# Mutating a nanobody against the KaiC domain of KaiC3

The surface covered by this nanobody is a patch of helices and neighboring loops on the KaiC domain of KaiC3, a circadian clock protein from Synechocystis sp. It mixes charged side chains, small nonpolar spots and exposed backbone.

Target sequence: IRITSGSEELDRMCGSGFFRDSIILVSGATGTGKTLMVTEFMDGGVANGERCLVFAFEESREQLIRNATGWGVDFKQMEKEGKLKVVCRYPETTNLENHLIMMKDIIQEFKPNRVAVDSLSALERVSTLKSFREFIIGLTSFIKQQEIGGLFTSTTPNLLGGASITDAHISTITDSIILLRYVEMYGEMRRGITVLKMRGSMHDKDIREFSIDHQGMHIGKPFRNVTGILAGT

Starting nanobody: EVQLVESGGGVVQPGRSLRLSCAASGFTISSYLMHWVRQAPGKGLEWIGNIFSDGTTFYNPSLKSLVTISRDDSTNTLYLQMNSLRAEDTAIYYCARGYSTRYYGDYWGKGTLVTVSS

The predicted pose of the binder on its target:
Amino acid sequence: IRITSGSEELDRMCGSGFFRDSIILVSGATGTGKTLMVTEFMDGGVANGERCLVFAFEESREQLIRNATGWGVDFKQMEKEGKLKVVCRYPETTNLENHLIMMKDIIQEFKPNRVAVDSLSALERVSTLKSFREFIIGLTSFIKQQEIGGLFTSTTPNLLGGASITDAHISTITDSIILLRYVEMYGEMRRGITVLKMRGSMHDKDIREFSIDHQGMHIGKPFRNVTGILAGT
Amino acid sequence: EVQLVESGGGVVQPGRSLRLSCAASGFTISSYLMHWVRQAPGKGLEWIGNIFSDGTTFYNPSLKSLVTISRDDSTNTLYLQMNSLRAEDTAIYYCARGYSTRYYGDYWGKGTLVTVSS
Repeated sequence: IRITSGSEELDRMCGSGFFRDSIILVSGATGTGKTLMVTEFMDGGVANGERCLVFAFEESREQLIRNATGWGVDFKQMEKEGKLKVVCRYPETTNLENHLIMMKDIIQEFKPNRVAVDSLSALERVSTLKSFREFIIGLTSFIKQQEIGGLFTSTTPNLLGGASITDAHISTITDSIILLRYVEMYGEMRRGITVLKMRGSMHDKDIREFSIDHQGMHIGKPFRNVTGILAGT
Repeated sequence: EVQLVESGGGVVQPGRSLRLSCAASGFTISSYLMHWVRQAPGKGLEWIGNIFSDGTTFYNPSLKSLVTISRDDSTNTLYLQMNSLRAEDTAIYYCARGYSTRYYGDYWGKGTLVTVSS
């Protein structure tokens, strides 16, 4: 059973979207489009009659709504209709155990089909490695028990270049890994997207250029004959 | 009951302007994202633009200099202003209530025909 990522092009790269109940990790540096991918994941869910929930630890509710509008998605309308819930929290206000309890309670009350966390990096900054791993295991286990599709973002750019610098346990428990990166070409900074991992399905192995406008993400042609794109990004 | 009724279509000469209306009932138009979409004879749907609940507008880049979307909350009506009309603008024009530029939603009007000819 497949669910849309919110992007037809990305769905094709994944072999017809994500698996229902899967855990998707979206990784990349600040500004590469991670929150856009969250926004499109929510949009695709709502368009298919699903209830969608965002836990935001980086940006205010108003900034998220403004960003979504800029990408062609009306979060305000979705919330008014009860199809979306946006929960914004400062990661420093409590420990990860309490964040997890709060998140589980909200998930149980709202009963979403999709949950996004933007970002895991914000929670990681206020925690020990051990507590962060326990949080991730606890959250992902709970989401899978509830048959929820989960999409988590991370801003740890050095850790995804094919080496398991990211906690190998996190990578092992995720079903799909999407990498967003900047690619320098002829003095210009362009955006690239790669599906690094897709458990149980063939996937596009190219690094593809994408652009962002008021209609969201547009994935185009692969970057051919470009080696070392991942170095330093 | 949600209903959308387009009006203001008809025969118009090339180079002229036309304003279409979409009267909404069963909901407050300013609380929702609204689209204008058109379908030329024998062609698929072409998105013209939208207006978000907060008033922000977006347009199809190929049309952005020729169209303006607005609304009047006191009459619960959506408008499409079209300028410098060309024969290729001949189409049935629809308004729709949706969530995003990629998904137009399930609430559509019946459309109003615009024919651009001399």

All structures, and all gains or losses in binding, are computed predictions that no experiment has checked. Numbering is sequential along each chain, with no antibody scheme.

At the start, the binder's CDR1 meets target D74, Q77, K80 and E81, while CDR2 covers T69, G70, G72 to D74, and H214. CDR3 reaches from the target helix bearing Q77 to the one bearing E40 and D43. Each variant is made from the current lead, initially the starting nanobody, and compared with it. All mutations are in the binder.

## S31D/F58S/S100T

S31D/F58S/S100T is a far poorer predicted binder. In the lead, S31 in CDR1 hydrogen-bonds to target K80, F58 in CDR2 rests against G70 and H214, and S100 in CDR3 hydrogen-bonds to D43 beside V73. Threonine keeps the hydroxyl, but its extra methyl may crowd that spot. The variant cannot be placed reliably, so the cause remains open.

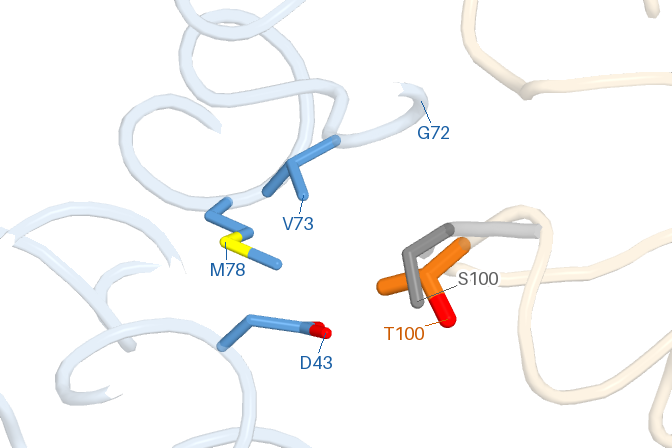
S100T is shown with the old side chain in gray, the new one in orange, and target D43, G72, V73 and M78 in blue. Dashes in these pictures mark polar contacts in a single prediction; the description keeps to bonds found in a majority of the models.

## S53R/S100W

With S53R/S100W, the nanobody is predicted to bind worse. Binder S53, in CDR2, and S100 give up hydrogen bonds to target D74 and D43. In a different pose, R53 forms a salt bridge with target E8 and W100 lies against G6. Large side chains may not fit where the serines sit.

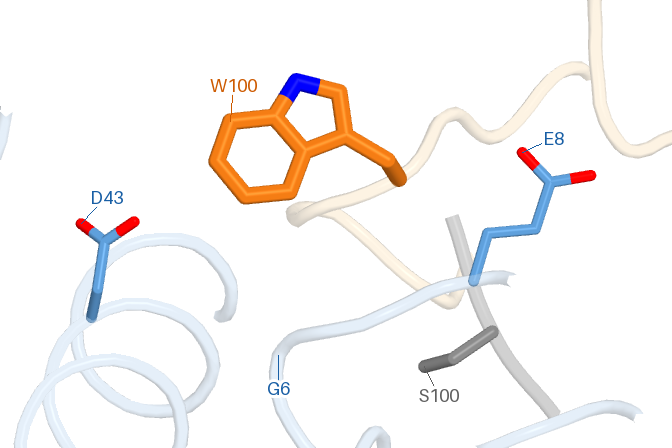
S100W is shown with target G6, E8 and D43, with the old binder laid onto the new pose.

## L33N/F58R/T101S

L33N/F58R/T101S ranks far lower. In the lead, L33 in CDR1 lies against target D74, and T101 in CDR3 touches Q215 while pairing its backbone with G72. The mutations make position 33 polar, exchange a ring for a charge at 58 and remove a methyl at 101. Lost packing is plausible, but no dependable complex is available to show it.

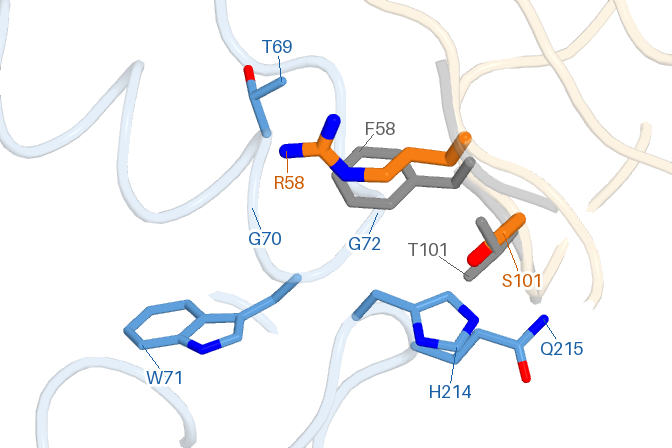
T101S and F58R appear with target T69, G70, G72, H214 and Q215.

## L33D/D54S/F58R

L33D/D54S/F58R is predicted to bind far worse, and its placement is uncertain. Aspartate at 33 would bring a negative charge up to target D74, where leucine provides neutral packing, so repulsion may contribute. Binder D54 in CDR2 only grazes T69 and has little contact to lose.

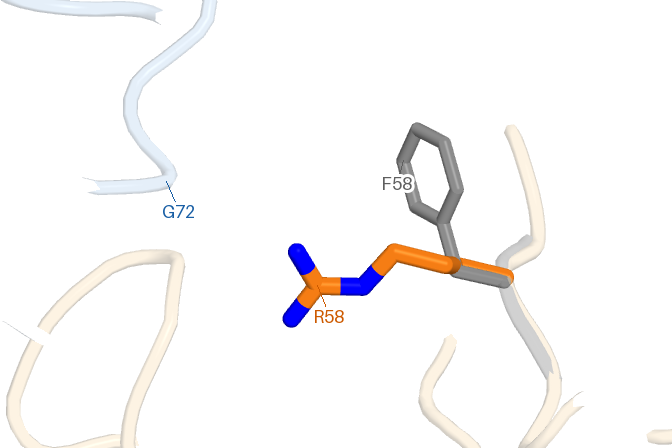
F58R is drawn with target G72, with the old binder superimposed on the new pose.

## F58R/G98R/S100R

The variant F58R/G98R/S100R is a much poorer predicted binder. The lead's G98, in CDR3, hydrogen-bonds through its backbone to target Q77, and S100 sits against V73. Although the site offers acidic partners, arginines may be too bulky for such close approaches. No credible pose emerges to test this idea.

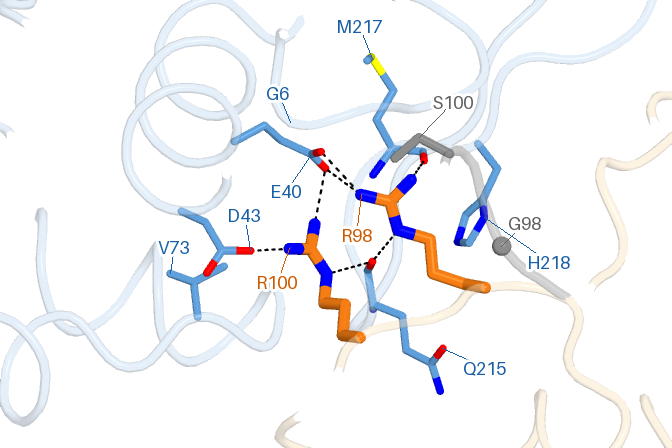
S100R and G98R appear with target E40, D43, V73 and Q215, with the old binder laid onto the new pose.

## L33S/F58N/Y103S

L33S/F58N/Y103S ranks lower than the current lead. Binder Y103 in CDR3 normally spreads its ring over target D43, G44 and A47. All the mutations replace packing side chains with smaller polar ones, which probably reduces buried surface, although the new contacts cannot be assigned with confidence.

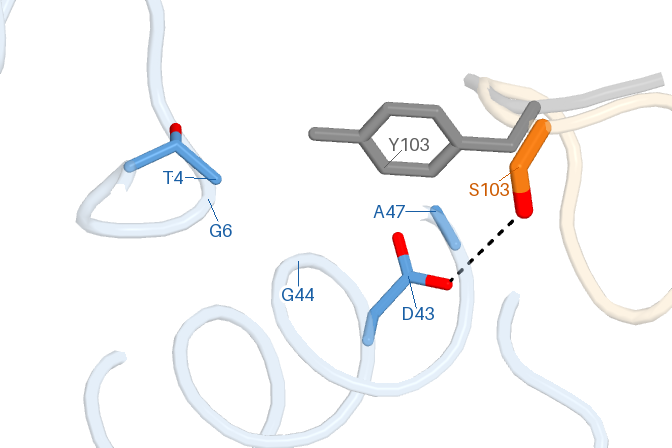
Y103S is shown with target T4, G6, D43, G44 and A47.

## Y99F/R102N

The CDR3 pair Y99F/R102N is predicted to bind far worse. Binder Y99 nestles among target V46, Q77, M78, E81 and K83, hydrogen-bonding to K83. Binder R102 forms a salt bridge with E40 and hydrogen bonds to the backbone of G6, Q215 and M217. Phenylalanine lacks the hydroxyl, and asparagine lacks arginine's charge and reach. Either loss could matter, and the variant has no reliable pose.

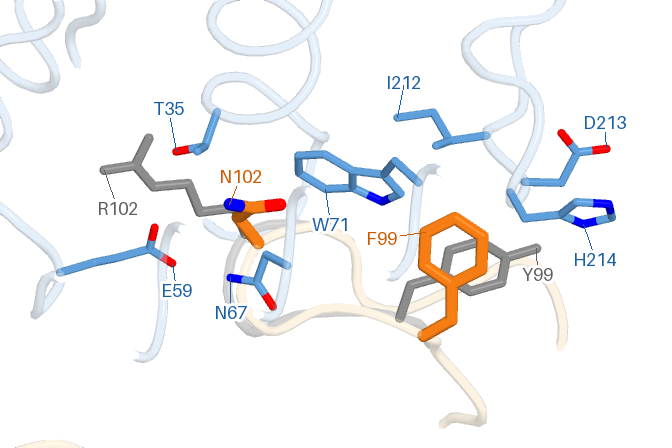
R102N and Y99F appear with target T35, E59, N67, W71 and H214, with the old binder overlaid on the new pose.

## F52H/Y103H

F52H/Y103H is a better predicted binder and becomes the current lead. In CDR2, H52 covers target T69, G72, V73 and D74, just as phenylalanine does. Binder H103 keeps A47 but loses D43 and G44. A smaller side chain may suit position 52, but the contacts do not explain the gain.

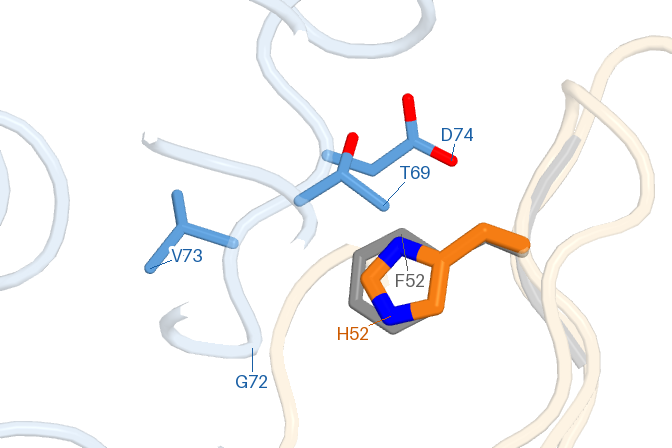
F52H is shown with target T69, G72, V73 and D74.

## Y32Q/T56L/H103S

Y32Q/T56L/H103S ranks lower. In CDR1, Q32 hydrogen-bonds to target Q77 and E81, which the tyrosine covers in the lead, while L56 in CDR2 retains contact with T69. Binder S103 no longer reaches A47, and S31 loses its hydrogen bond to K80. The new polar contacts, including one from binder H52 to D74, apparently fail to offset these losses.

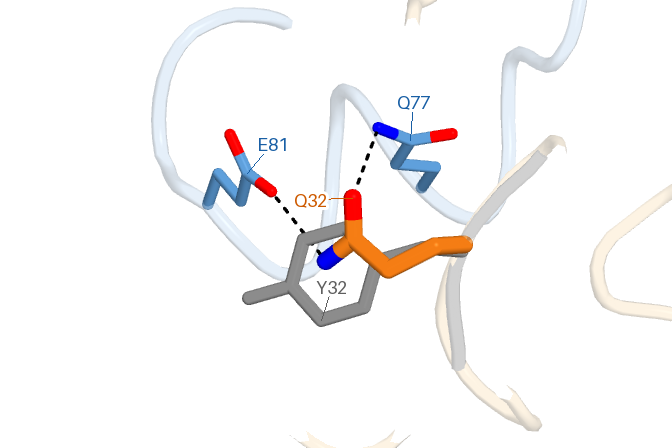
Y32Q is drawn with target Q77 and E81.

## Y32S/F58G

Y32S/F58G is predicted to bind about as well as the current lead, which stays in place. Binder S32 only brushes target Q77 and E81, and G58 gives up packing against T69, G70 and H214. New contacts from binder H52 to D74 and from H103 to D43 may compensate. Neither removed ring seems indispensable in this background.

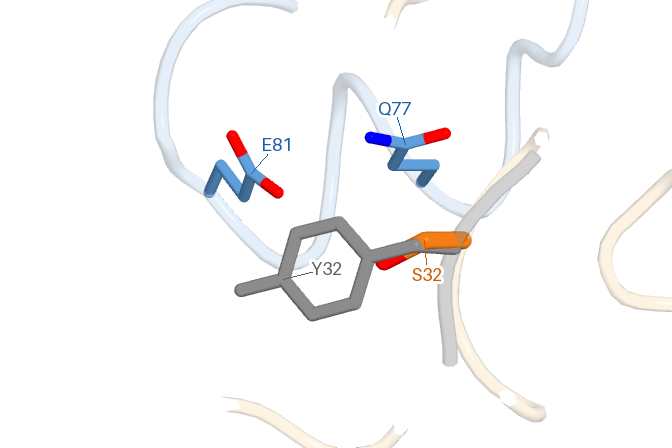
Y32S appears with target Q77 and E81.

## H52K/D54T/R102N

H52K/D54T/R102N makes a poorer predicted binder. The pose shifts: K52 merely skims target G72 and H214, and T54 has no steady partner. Binder N102 hydrogen-bonds to the backbone of Q215 but lacks arginine's links to E40, G6 and M217. CDR1 also loses contacts with K80 and D74. Weaker anchoring at both 52 and 102 is a plausible cause.

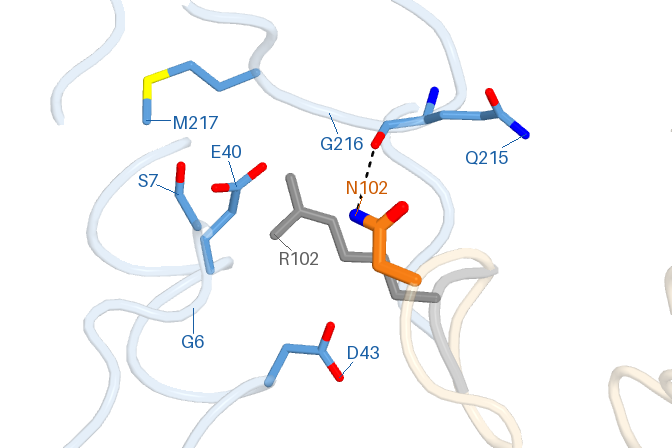
R102N is shown with target G6, E40, Q215 and M217.

## H52L/H103Y/D106E

H52L/H103Y/D106E ranks far higher, and all three mutations are carried forward. Binder L52 fits against target T69, G72 and D74, and the restored Y103 again covers D43 and G44 as well as A47. Position 106 in CDR3 has no steady target contact before or after. A compact nonpolar side chain at 52 and a broad ring at 103 may match the surface well, though no single mutation can take the credit.

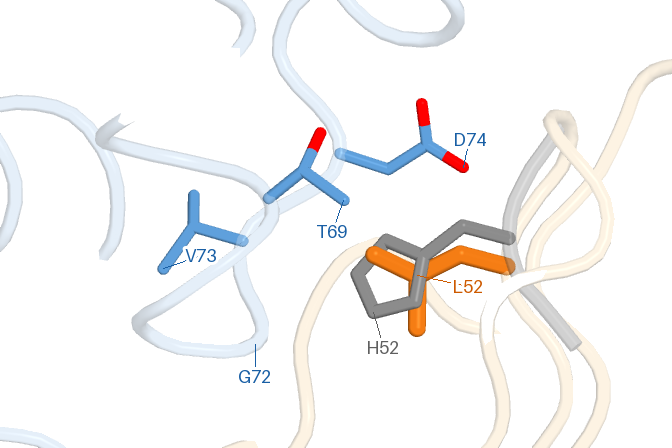
H52L is drawn with target T69, G72, V73 and D74.

## Y32K/S100V

With Y32K/S100V, the nanobody is predicted to bind much worse and has no trustworthy pose. The lead's Y32 lies against target Q77 and E81 and hydrogen-bonds to the latter. Lysine could in principle pair with E81, but valine's side chain cannot replace the bond from binder S100 to D43, and its branching may cause crowding.

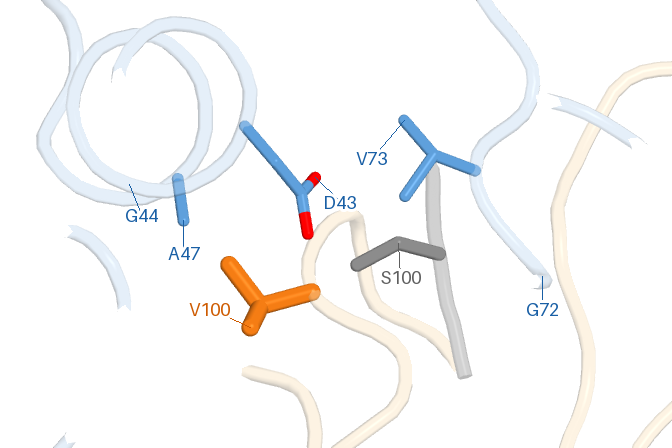
S100V appears with target D43, G44, A47, G72 and V73.

## F58R/G98R

F58R/G98R ranks far lower. In the lead, F58 covers target G70, G72 and H214, and the G98 backbone bonds to Q77. The variant's contacts are uncertain, but replacing glycine may obstruct that approach or distort CDR3. Since an earlier variant tolerates glycine at 58, any harm there may come more from adding arginine than from removing the ring.

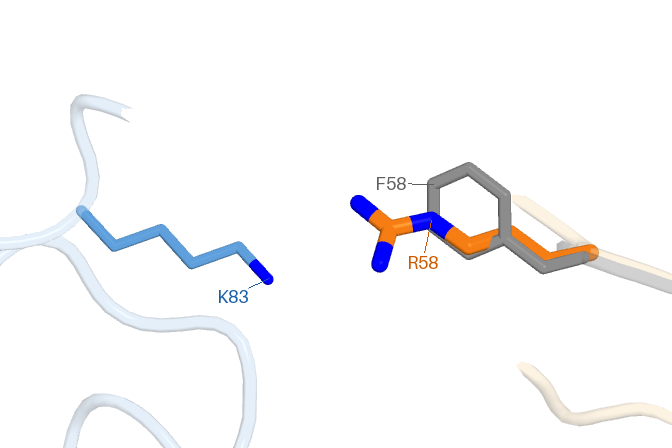
F58R is shown with target K83, with the old binder superimposed on the new pose.

## S31T/G98Q

S31T/G98Q is a far poorer predicted binder. The hydrogen bonds from binder S31 to target K80 and from G98 to Q77 disappear as the nanobody adopts another pose. There, T31 meets target I3, T4 and the S16 backbone, while Q98 has no lasting contact. This again suggests, without isolating it, that position 98 has little room for a side chain.

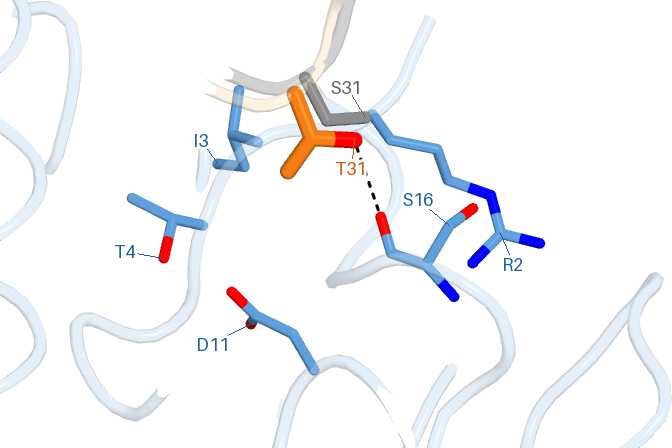
S31T appears with target I3, T4 and S16, with the old binder laid onto the new pose.

## D54S/Y103W

D54S/Y103W is predicted to bind worse. Position 54 still only grazes target T69. Binder W103 keeps G44 and A47 and now hydrogen-bonds to D43, but T101 loses packing against G72. The larger ring may nudge CDR3 out of its fit, at a cost the added bond does not repay.

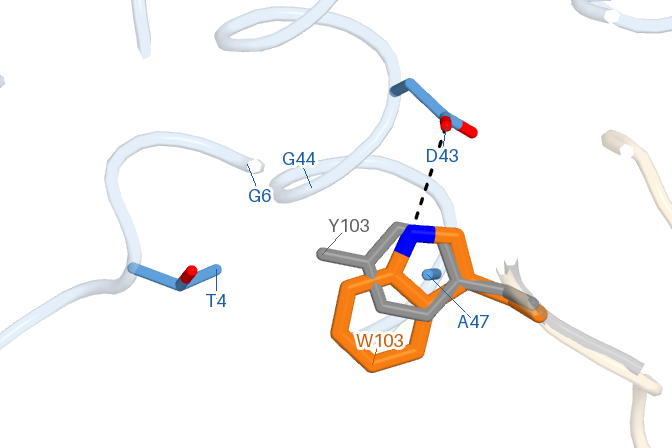
Y103W is drawn with target T4, G6, D43, G44 and A47.

## S31D/T57I

S31D/T57I ranks slightly higher and becomes the current lead. Binder D31 lies against target K80 and forms a salt bridge in place of serine's hydrogen bond. Position 57 in CDR2 makes no steady target contact with either side chain. Charge pairing is the likelier source of the small gain, although an indirect effect of I57 is possible.

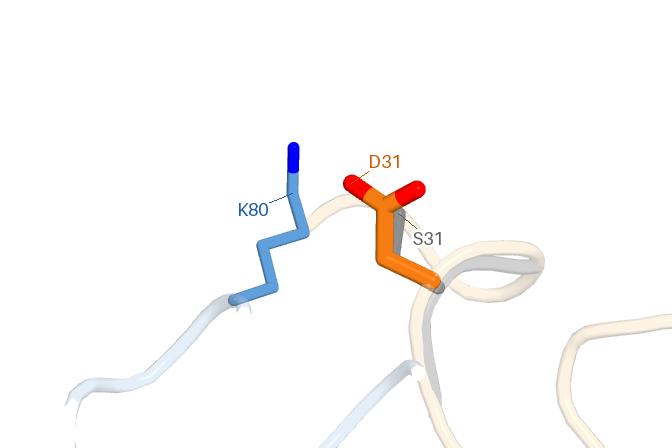
S31D is shown with target K80.

## T56Q/T101H

T56Q/T101H is a much poorer predicted binder. Q56 retains only a faint contact with target T69. Binder H101 keeps the backbone pairing with G72, but its side chain hydrogen-bonds to the backbone of Q215 instead of G72. In CDR1, L33 loses target D74 and Q77, and D31 loses packing against K80. The larger side chains may tilt the nanobody enough to loosen that edge.

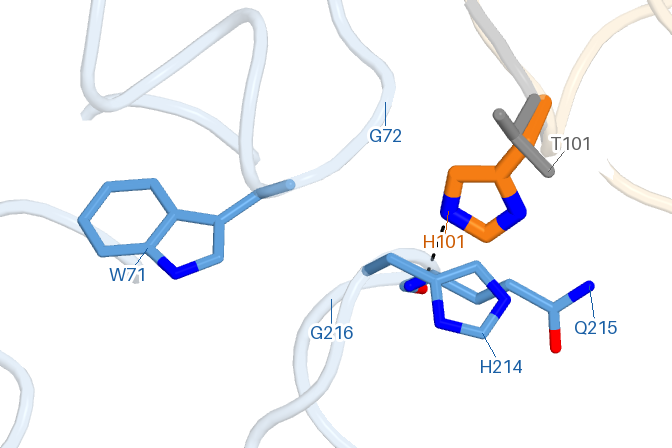
T101H appears with target W71, G72, H214, Q215 and G216.

## S31D/F52L/T57I/D106E

The best design overall carries S31D/F52L/T57I/D106E. It is predicted to bind far better than the starting nanobody, and its interface is modelled with confidence.

Final sequence: EVQLVESGGGVVQPGRSLRLSCAASGFTISDYLMHWVRQAPGKGLEWIGNILSDGTIFYNPSLKSLVTISRDDSTNTLYLQMNSLRAEDTAIYYCARGYSTRYYGEYWGKGTLVTVSS

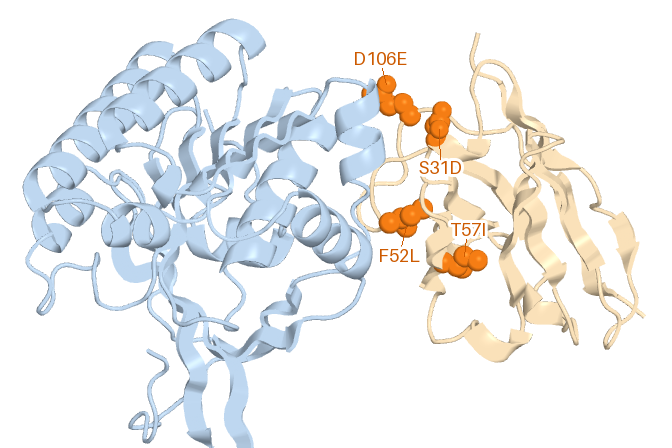
The whole final complex is shown with the target in pale blue, the binder in pale orange, and side chains that differ from the start as orange spheres.

## What this target wants from a binder

The predictions favor keeping the center of CDR3 intact. Binder G98 and T101 make backbone hydrogen bonds to target Q77 and G72, Y99 supplies a ring near V46 and M78, and S100 offers a small hydroxyl group to D43. Binder R102 provides a long, positive side chain for E40 and the nearby backbone, while Y103 covers the flat helix surface at G44 and A47.

Around this center, they favor compact nonpolar leucines at binder positions 33 and 52, a serine at 53 to bond with target D74 and, more modestly, an acid at 31 facing K80. The rings at 32 and 58 appear less essential, and the contacts reveal no role for I57 or E106.

The changes they disfavor include added bulk at binder positions 53, 98, 100 and 101, polar replacements at 33, arginine at 58, asparagine at 102, and serine or tryptophan at 103. Each is tested only alongside other mutations, so these preferences remain inferences. Across the variants, a new hydrogen bond or salt bridge is not enough to improve predicted binding when the pose moves or the surrounding contacts loosen.